Designing a minibinder for a DksA C4-type domain-containing protein

The target is a DksA C4-type domain-containing protein from Gammaproteobacteria.

Target sequence: MPRDITHKKSHHNAQGPRAMTDDELISEFTRLAERDGKTVLEVGVVTWGGAHSHSPELSWKAFRQWSRPPTNERLAAAQMKALETSRFFRVCRHCKERVNAGHMLDQEICQSCAEKELGVTF

Starting binder sequence: GLSEEEFYTLALEEFLEYLAERGISVTVDVTEEEFRRNSKRILKLLDKRFPHLYREFMEEFRRRVAAQ

All structures and binding changes described here are computational predictions, not experimental observations.

Should we expect L45Q to boost binding over the starting design? No, a steep decline is predicted. Leu45, in the binder's second helix, rests against the target's Leu105, Gln111, Ala114, Glu115 and Val120. With glutamine there, the binder cannot be placed reliably on the target. A polar amide probably suits this largely nonpolar pocket poorly, and the starting design remains the current lead.

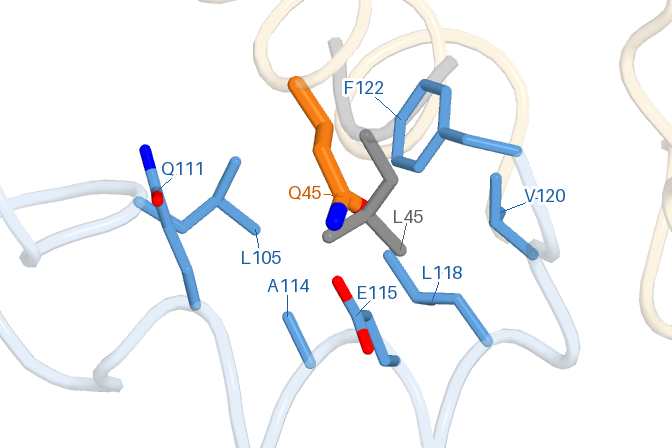
L45Q near target Leu105, Ala114, Val120 and Phe122, with the old side chain gray, the new one orange and target residues blue. Only one of the repeated predictions is pictured each time, with dashes for its possible hydrogen bonds; the description keeps to bonds found in a majority of the models.

Could E13L/E32R strengthen the binder's hold? No, binding likely stays level. The binder's Glu13, in the first helix, only grazes the target's Pro2 and Arg3, while Glu32, in the second, lies against Arg3. Neither replacement keeps a consistent contact, which suggests that this end of the target contributes little. The pair is not kept.

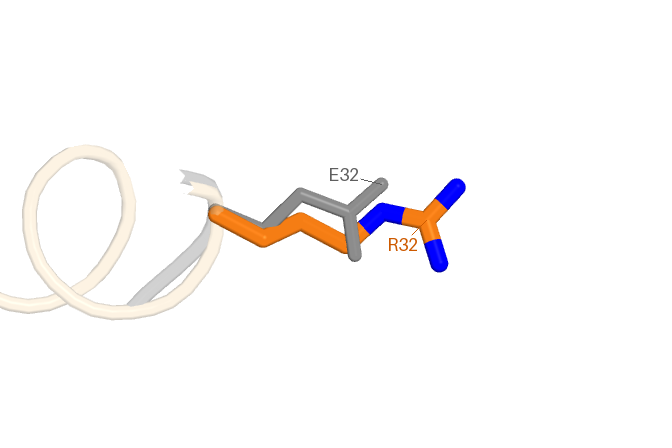
E32R, with the old binder overlaid on the new pose and no target residue near enough to draw.

Would the F50L variant outcompete the current lead? Yes, plausibly it would. In the loop after the binder's second helix, Phe50 touches the target's Phe122, whereas leucine meets His54. The binder's Arg41 also trades target Leu105 and Asp106 for Leu118 and a salt bridge with Glu117, and its Lys44 takes over the pairing with Asp106. The smaller side chain may let the helix settle more comfortably. This design becomes the current lead.

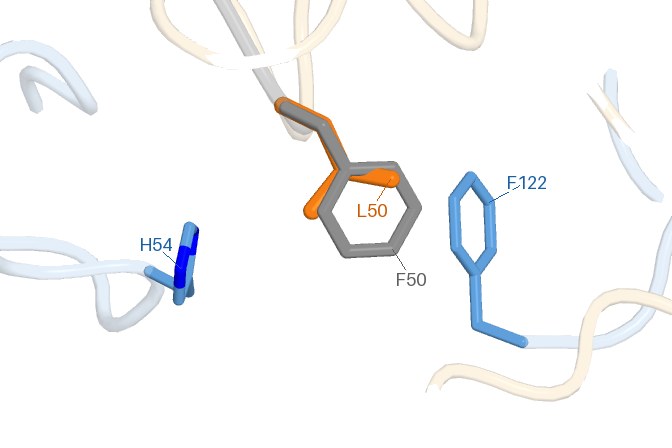
F50L with target His54 and Phe122, the old binder overlaid on the new pose.

What's the likely effect of L45P/R49W? Likely a large loss in binding. Leu45 fills its pocket, and one helical turn along, the binder's Arg49 lies against target Trp48 and Phe122 while forming a salt bridge with Glu115. The variant has no dependable bound position. Proline tends to break helices and tryptophan cannot supply the charge, so either could be responsible. Both are discarded.

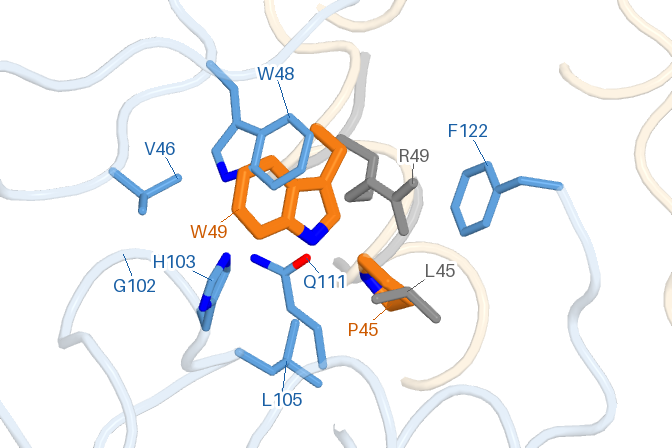
L45P/R49W overlaid on the earlier pose, near target Trp48, Leu105, Gln111 and Phe122.

Is binding enhanced by R41K/L45W/R49V? No, it is predicted to be greatly diminished. These mutations run along one face of the binder's second helix, where Arg41 and Arg49 pair with target Glu117 and Glu115 on either side of Leu45. Again, no trustworthy complex emerges. Tryptophan may overfill the pocket, and valine lacks arginine's reach and charge, but their effects cannot be separated. The current lead stands.

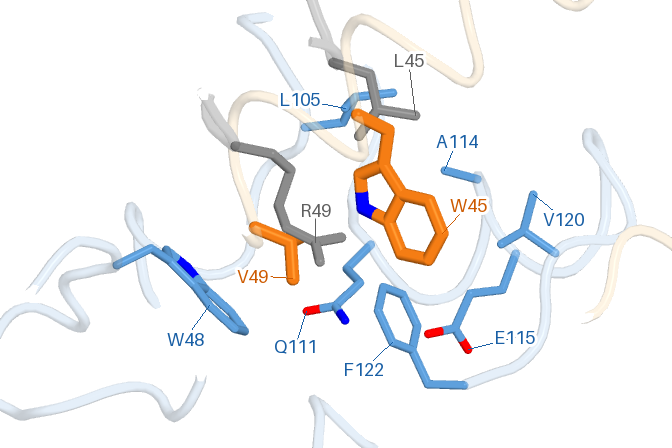
L45W and R49V near target Trp48, Leu105, Glu115 and Phe122.

Does binding survive S25L/H52N intact? Yes, and it is predicted to improve. Binder loop position 25 only skims target Thr121 and Phe122 with either side chain. In the third helix, Asn52 keeps the hydrogen bond that histidine makes to the backbone of target Gly49, but loses the contact with Ala51. The binder's Arg49 gains a hydrogen bond to target Gln111. A compact polar residue may suit the target's glycine-rich loop, although neither mutation can be credited alone. Both are carried forward.

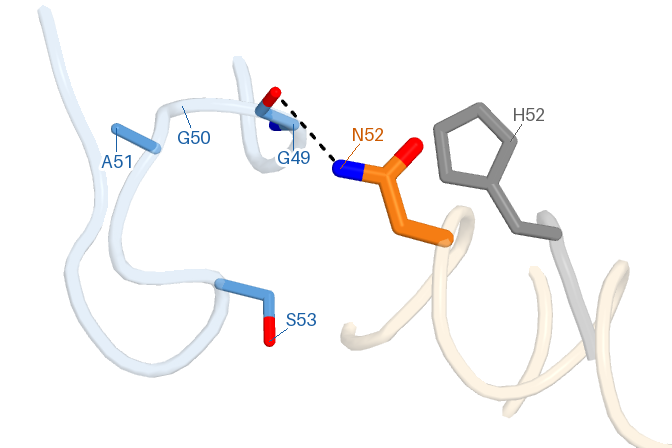
H52N beside target Gly49, Gly50, Ala51 and Ser53.

Should we expect I24L/V26F/P51A to boost binding? No, expect a sharp decline. In the binder's loop, Leu24 loses isoleucine's contact with target His54, while Phe26 keeps valine's contact with Phe122 and also reaches His11. At the start of the third helix, Ala51 gives up proline's contact with target Trp48 and merely brushes Gly49. The whole binder shifts, with Arg41 returning to target Asp106 and Ile42 leaving Leu118. Added bulk and lost contacts could both disturb the fit, and none of the mutations is kept.

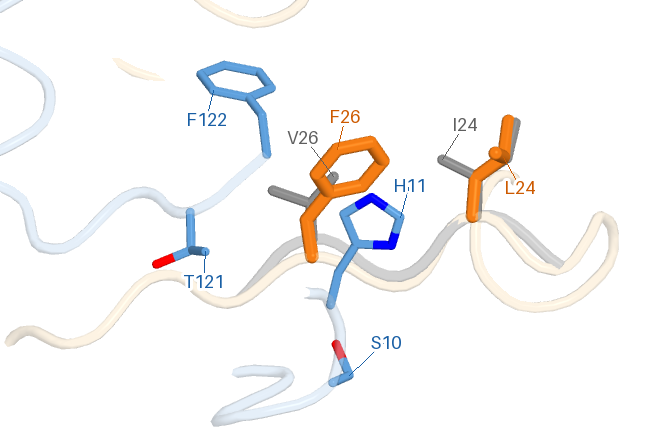
V26F and I24L with target Ser10, His11, Thr121 and Phe122, the old binder overlaid on the new pose.

Could V26W/R41K/L45N tighten binding? No, it likely weakens it severely. The mutations replace the binder's Val26 beside target Phe122, Arg41 beside Glu117, and Leu45 in the pocket, leaving the binder's placement uncertain. Asparagine at 45 is a natural suspect, since glutamine alone is so damaging there, but the other changes may contribute. The current lead is unchanged.

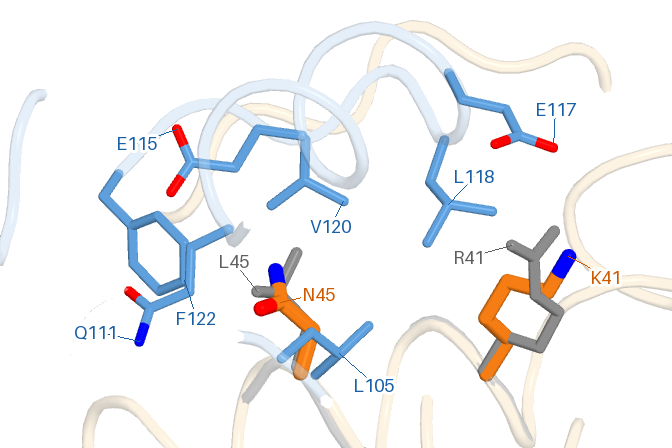
L45N and R41K overlaid on the earlier pose, near target Leu105, Glu117, Leu118 and Val120.

Would N38R outcompete the current lead? Yes, it is predicted to. Asn38, in the binder's second helix, touches target Leu118. Arginine keeps that contact and adds a hydrogen bond to the backbone of Glu117. Its long side chain may suit this spot by lying along the leucine while its tip reaches a polar partner. N38R joins the current lead.

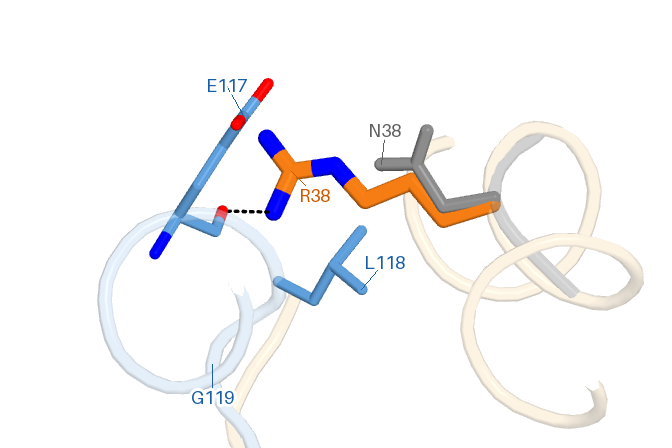
N38R beside target Glu117, Leu118 and Gly119.

What's the likely effect of A20E/L25K/K48A? Likely a gain in binding. Position 20, in the binder's first helix, has no lasting target contact before or after, and loop position 25 remains at the fringe of target Thr121 and Phe122. In the second helix, Lys48 loosely brushes target Trp48, Gly102, Met104, Leu105 and Gln111. Alanine stays lightly in touch with Trp48, Leu105 and Gln111, and the binder's Leu45 regains contact with target Ala114. Trimming the lysine may help the helix seat itself, but the contacts do not establish the cause. All three mutations are adopted.

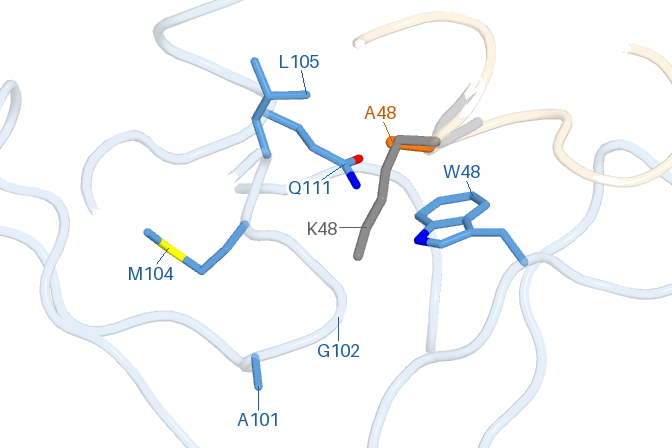
K48A near target Trp48, Gly102, Met104, Leu105 and Gln111.

Is binding enhanced by I24N? No, it is predicted to be essentially unaltered. By now the binder's Ile24 makes only glancing contact with target His54, and asparagine does the same. So marginal a contact probably has little need for a hydrophobic side chain. The current lead keeps isoleucine.

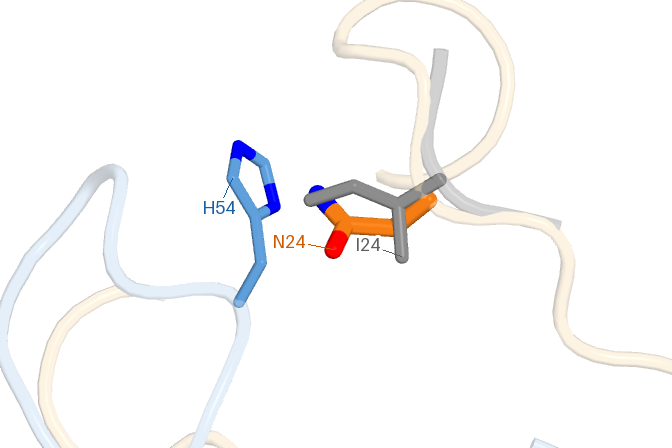
I24N beside target His54.

Does binding survive K25G intact? Yes, it is expected to hold steady. Lysine and glycine in this binder loop both sit at the edge of target Thr121 and Phe122. Removing the whole side chain makes little difference, suggesting that it does little at the interface. Lys25 stays.

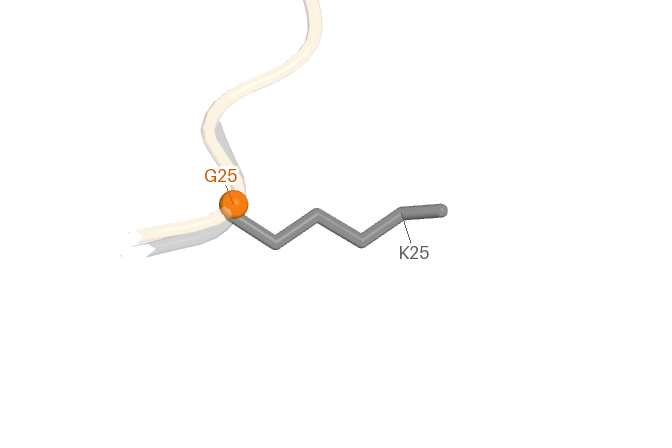
K25G, with no target residue close enough to be shown.

Should we expect A48V to boost binding? No, expect no real change. Valine turns the light touch of the binder's Ala48 into firmer contact with target Leu105, but the binder's Leu45 loses its contact with Ala114. The gain and loss may offset each other, and alanine is retained.

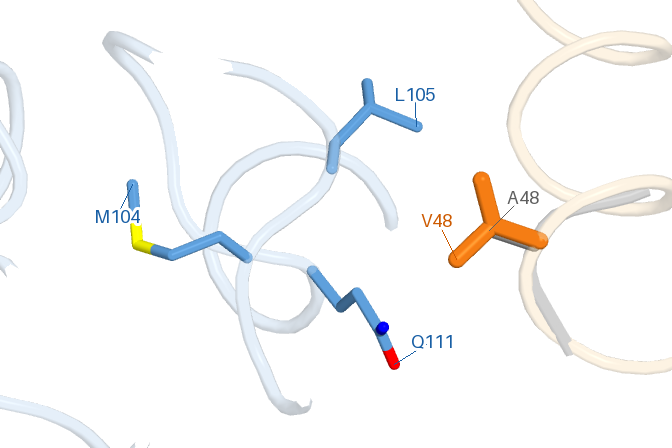
A48V near target Met104, Leu105 and Gln111.

Could R41Q improve the binder's grip? No, binding likely stays level. Glutamine preserves the contact between the binder's position 41 and target Leu118 but gives up the salt bridge with Glu117. That charge pair therefore seems dispensable, perhaps because water competes for both partners. The current lead keeps Arg41.

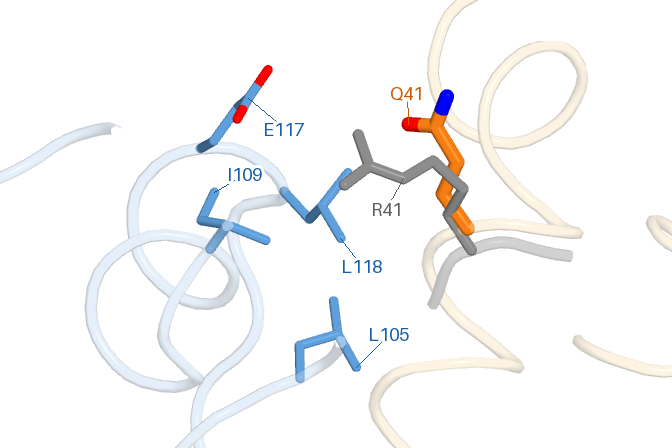
R41Q near target Leu105, Ile109, Glu117 and Leu118.

Would A48L/R49L outcompete the current lead? No, it would plausibly lose by a wide margin. The binder's Leu48 settles against target Leu105, and Leu49 keeps arginine's contacts with Trp48, Gln111 and Phe122, but the salt bridge with Glu115 disappears. The binder's Lys44 also loses target Leu105 and Asp106, and its Leu45 loses Gln111. The missing charge at 49, crowding at 48, or both could explain the result. Neither mutation is kept.

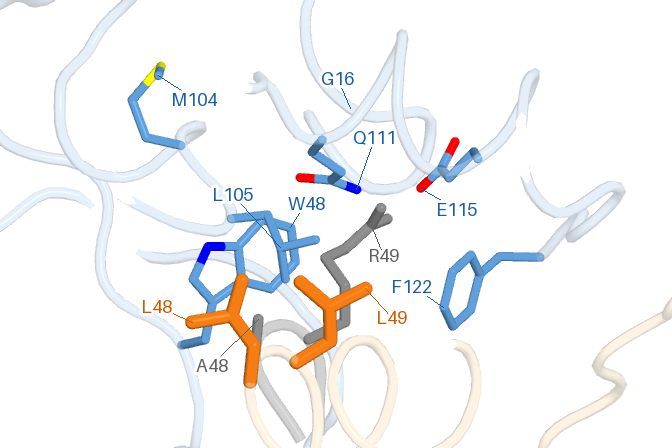
A48L/R49L among target Trp48, Leu105, Gln111, Glu115 and Phe122.

What's the likely effect of L45V? Likely no real change. Valine still reaches target Leu105, Glu115, Val120 and Phe122, although it falls short of Gln111 and Ala114. Nearby, the binder's Leu50 picks up target Phe122, while its Arg41, Ile42 and Arg49 lose Glu117, Val120 and Gln111, respectively. Set beside L45Q, this suggests that the pocket needs a nonpolar occupant more than leucine's exact shape. Leu45 remains.

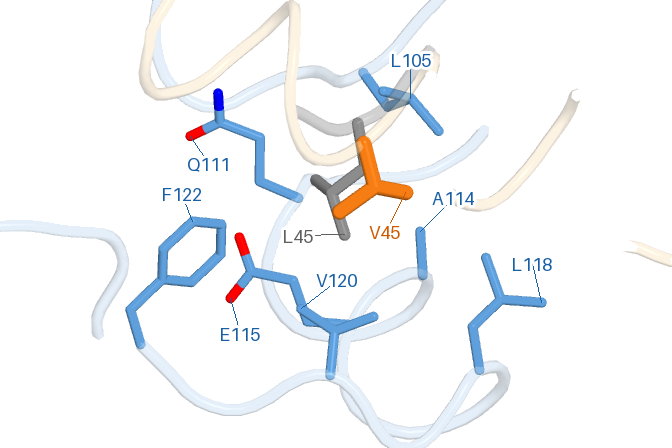
L45V among target Leu105, Ala114, Glu115, Val120 and Phe122.

Is binding enhanced by D29T/R38M? No, the prediction is about the same. In the binder's loop, Thr29 keeps aspartate's hydrogen bond to target Gly119, as is reasonable for a bond between backbones. The binder's Met38 still lies against target Leu118 but cannot make arginine's hydrogen bond to Glu117. Unless threonine compensates, the advantage of arginine over asparagine may owe more to its length than to that bond. The pair is not adopted.

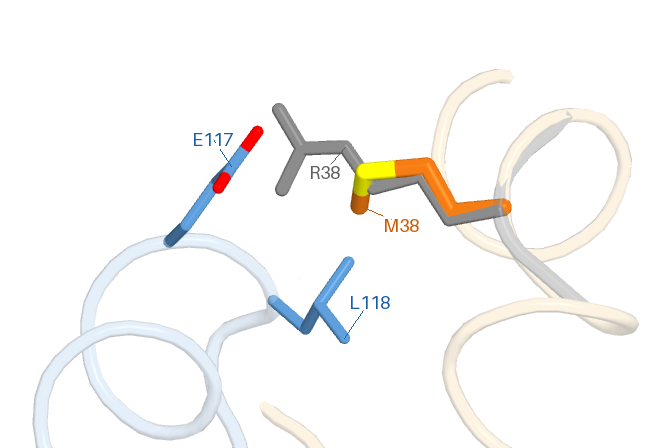
R38M beside target Glu117 and Leu118.

Does binding survive L50W intact? No, it is predicted to weaken greatly. Tryptophan leaves leucine's partner, target His54, and lies against Phe122, as the original phenylalanine does. The binder's Arg38 gains a hydrogen bond to the target's Leu118 backbone and its Pro51 meets target Gly49, but these additions do not rescue the design. Both aromatic residues fare worse than leucine here, suggesting that a bulky ring fits poorly. Leucine stays.

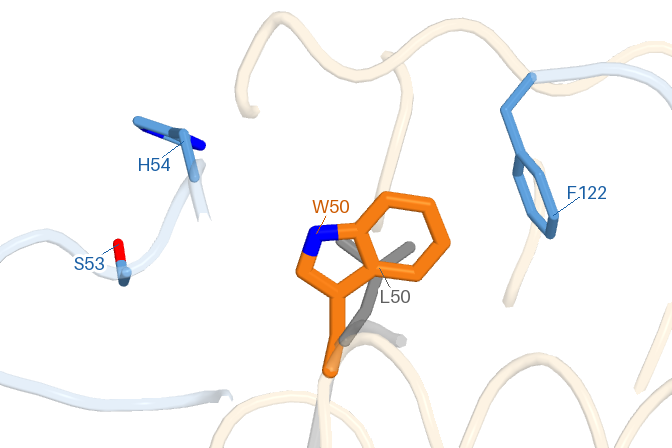
L50W near target Ser53, His54 and Phe122.

The best design overall carries A20E/S25K/N38R/K48A/F50L/H52N and is predicted to bind far better than the starting design, with a confidently modelled interface.

Final binder sequence: GLSEEEFYTLALEEFLEYLEERGIKVTVDVTEEEFRRRSKRILKLLDARLPNLYREFMEEFRRRVAAQ

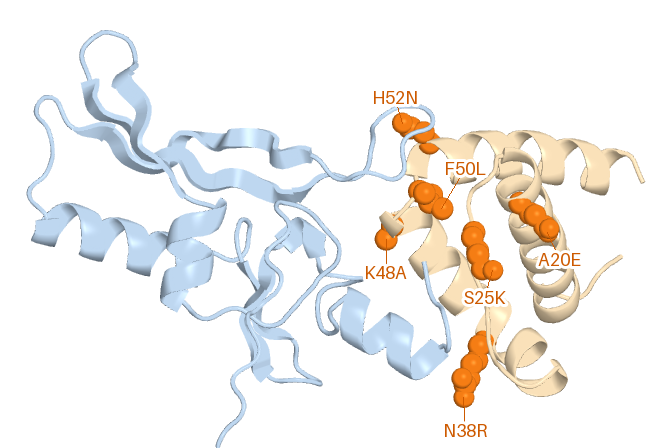
The final complex, with the target pale blue, the binder pale orange and side chains that differ from the start shown as orange spheres.

Against this target, the predictions favor a helix that lays nonpolar side chains across the target's Leu105, Ala114, Leu118, Val120 and Phe122. Binder position 45 is central and wants leucine or valine, flanked by Ile42 and Leu46. Glutamine there is very costly, and designs with asparagine, proline or tryptophan also fare badly, though each carries other mutations. Arg49 is worth preserving for its contact with target Trp48 and Phe122 and its salt bridge with Glu115. Every design replacing it is predicted to be much weaker, but none changes it alone.

Around that core, the predictions favor a long side chain such as arginine at binder position 38 against target Leu118, a small one at 48, and leucine rather than an aromatic ring at 50. The binder's Lys44 pairs with target Asp106, while Pro51 meets target Trp48 and Asn52 bonds to the backbone of Gly49 and Gly50. In the binder's loop, positions 27 and 29 form backbone hydrogen bonds with target Thr121 and Gly119, and Val26 touches Phe122. Enlarging Val26 is best avoided, although that evidence also comes from combined mutations. Binder positions 13, 24, 25, 32 and 41 appear more forgiving, so the priority is a snug fit at the core, without polar residues in the pocket or extra bulk at its rim.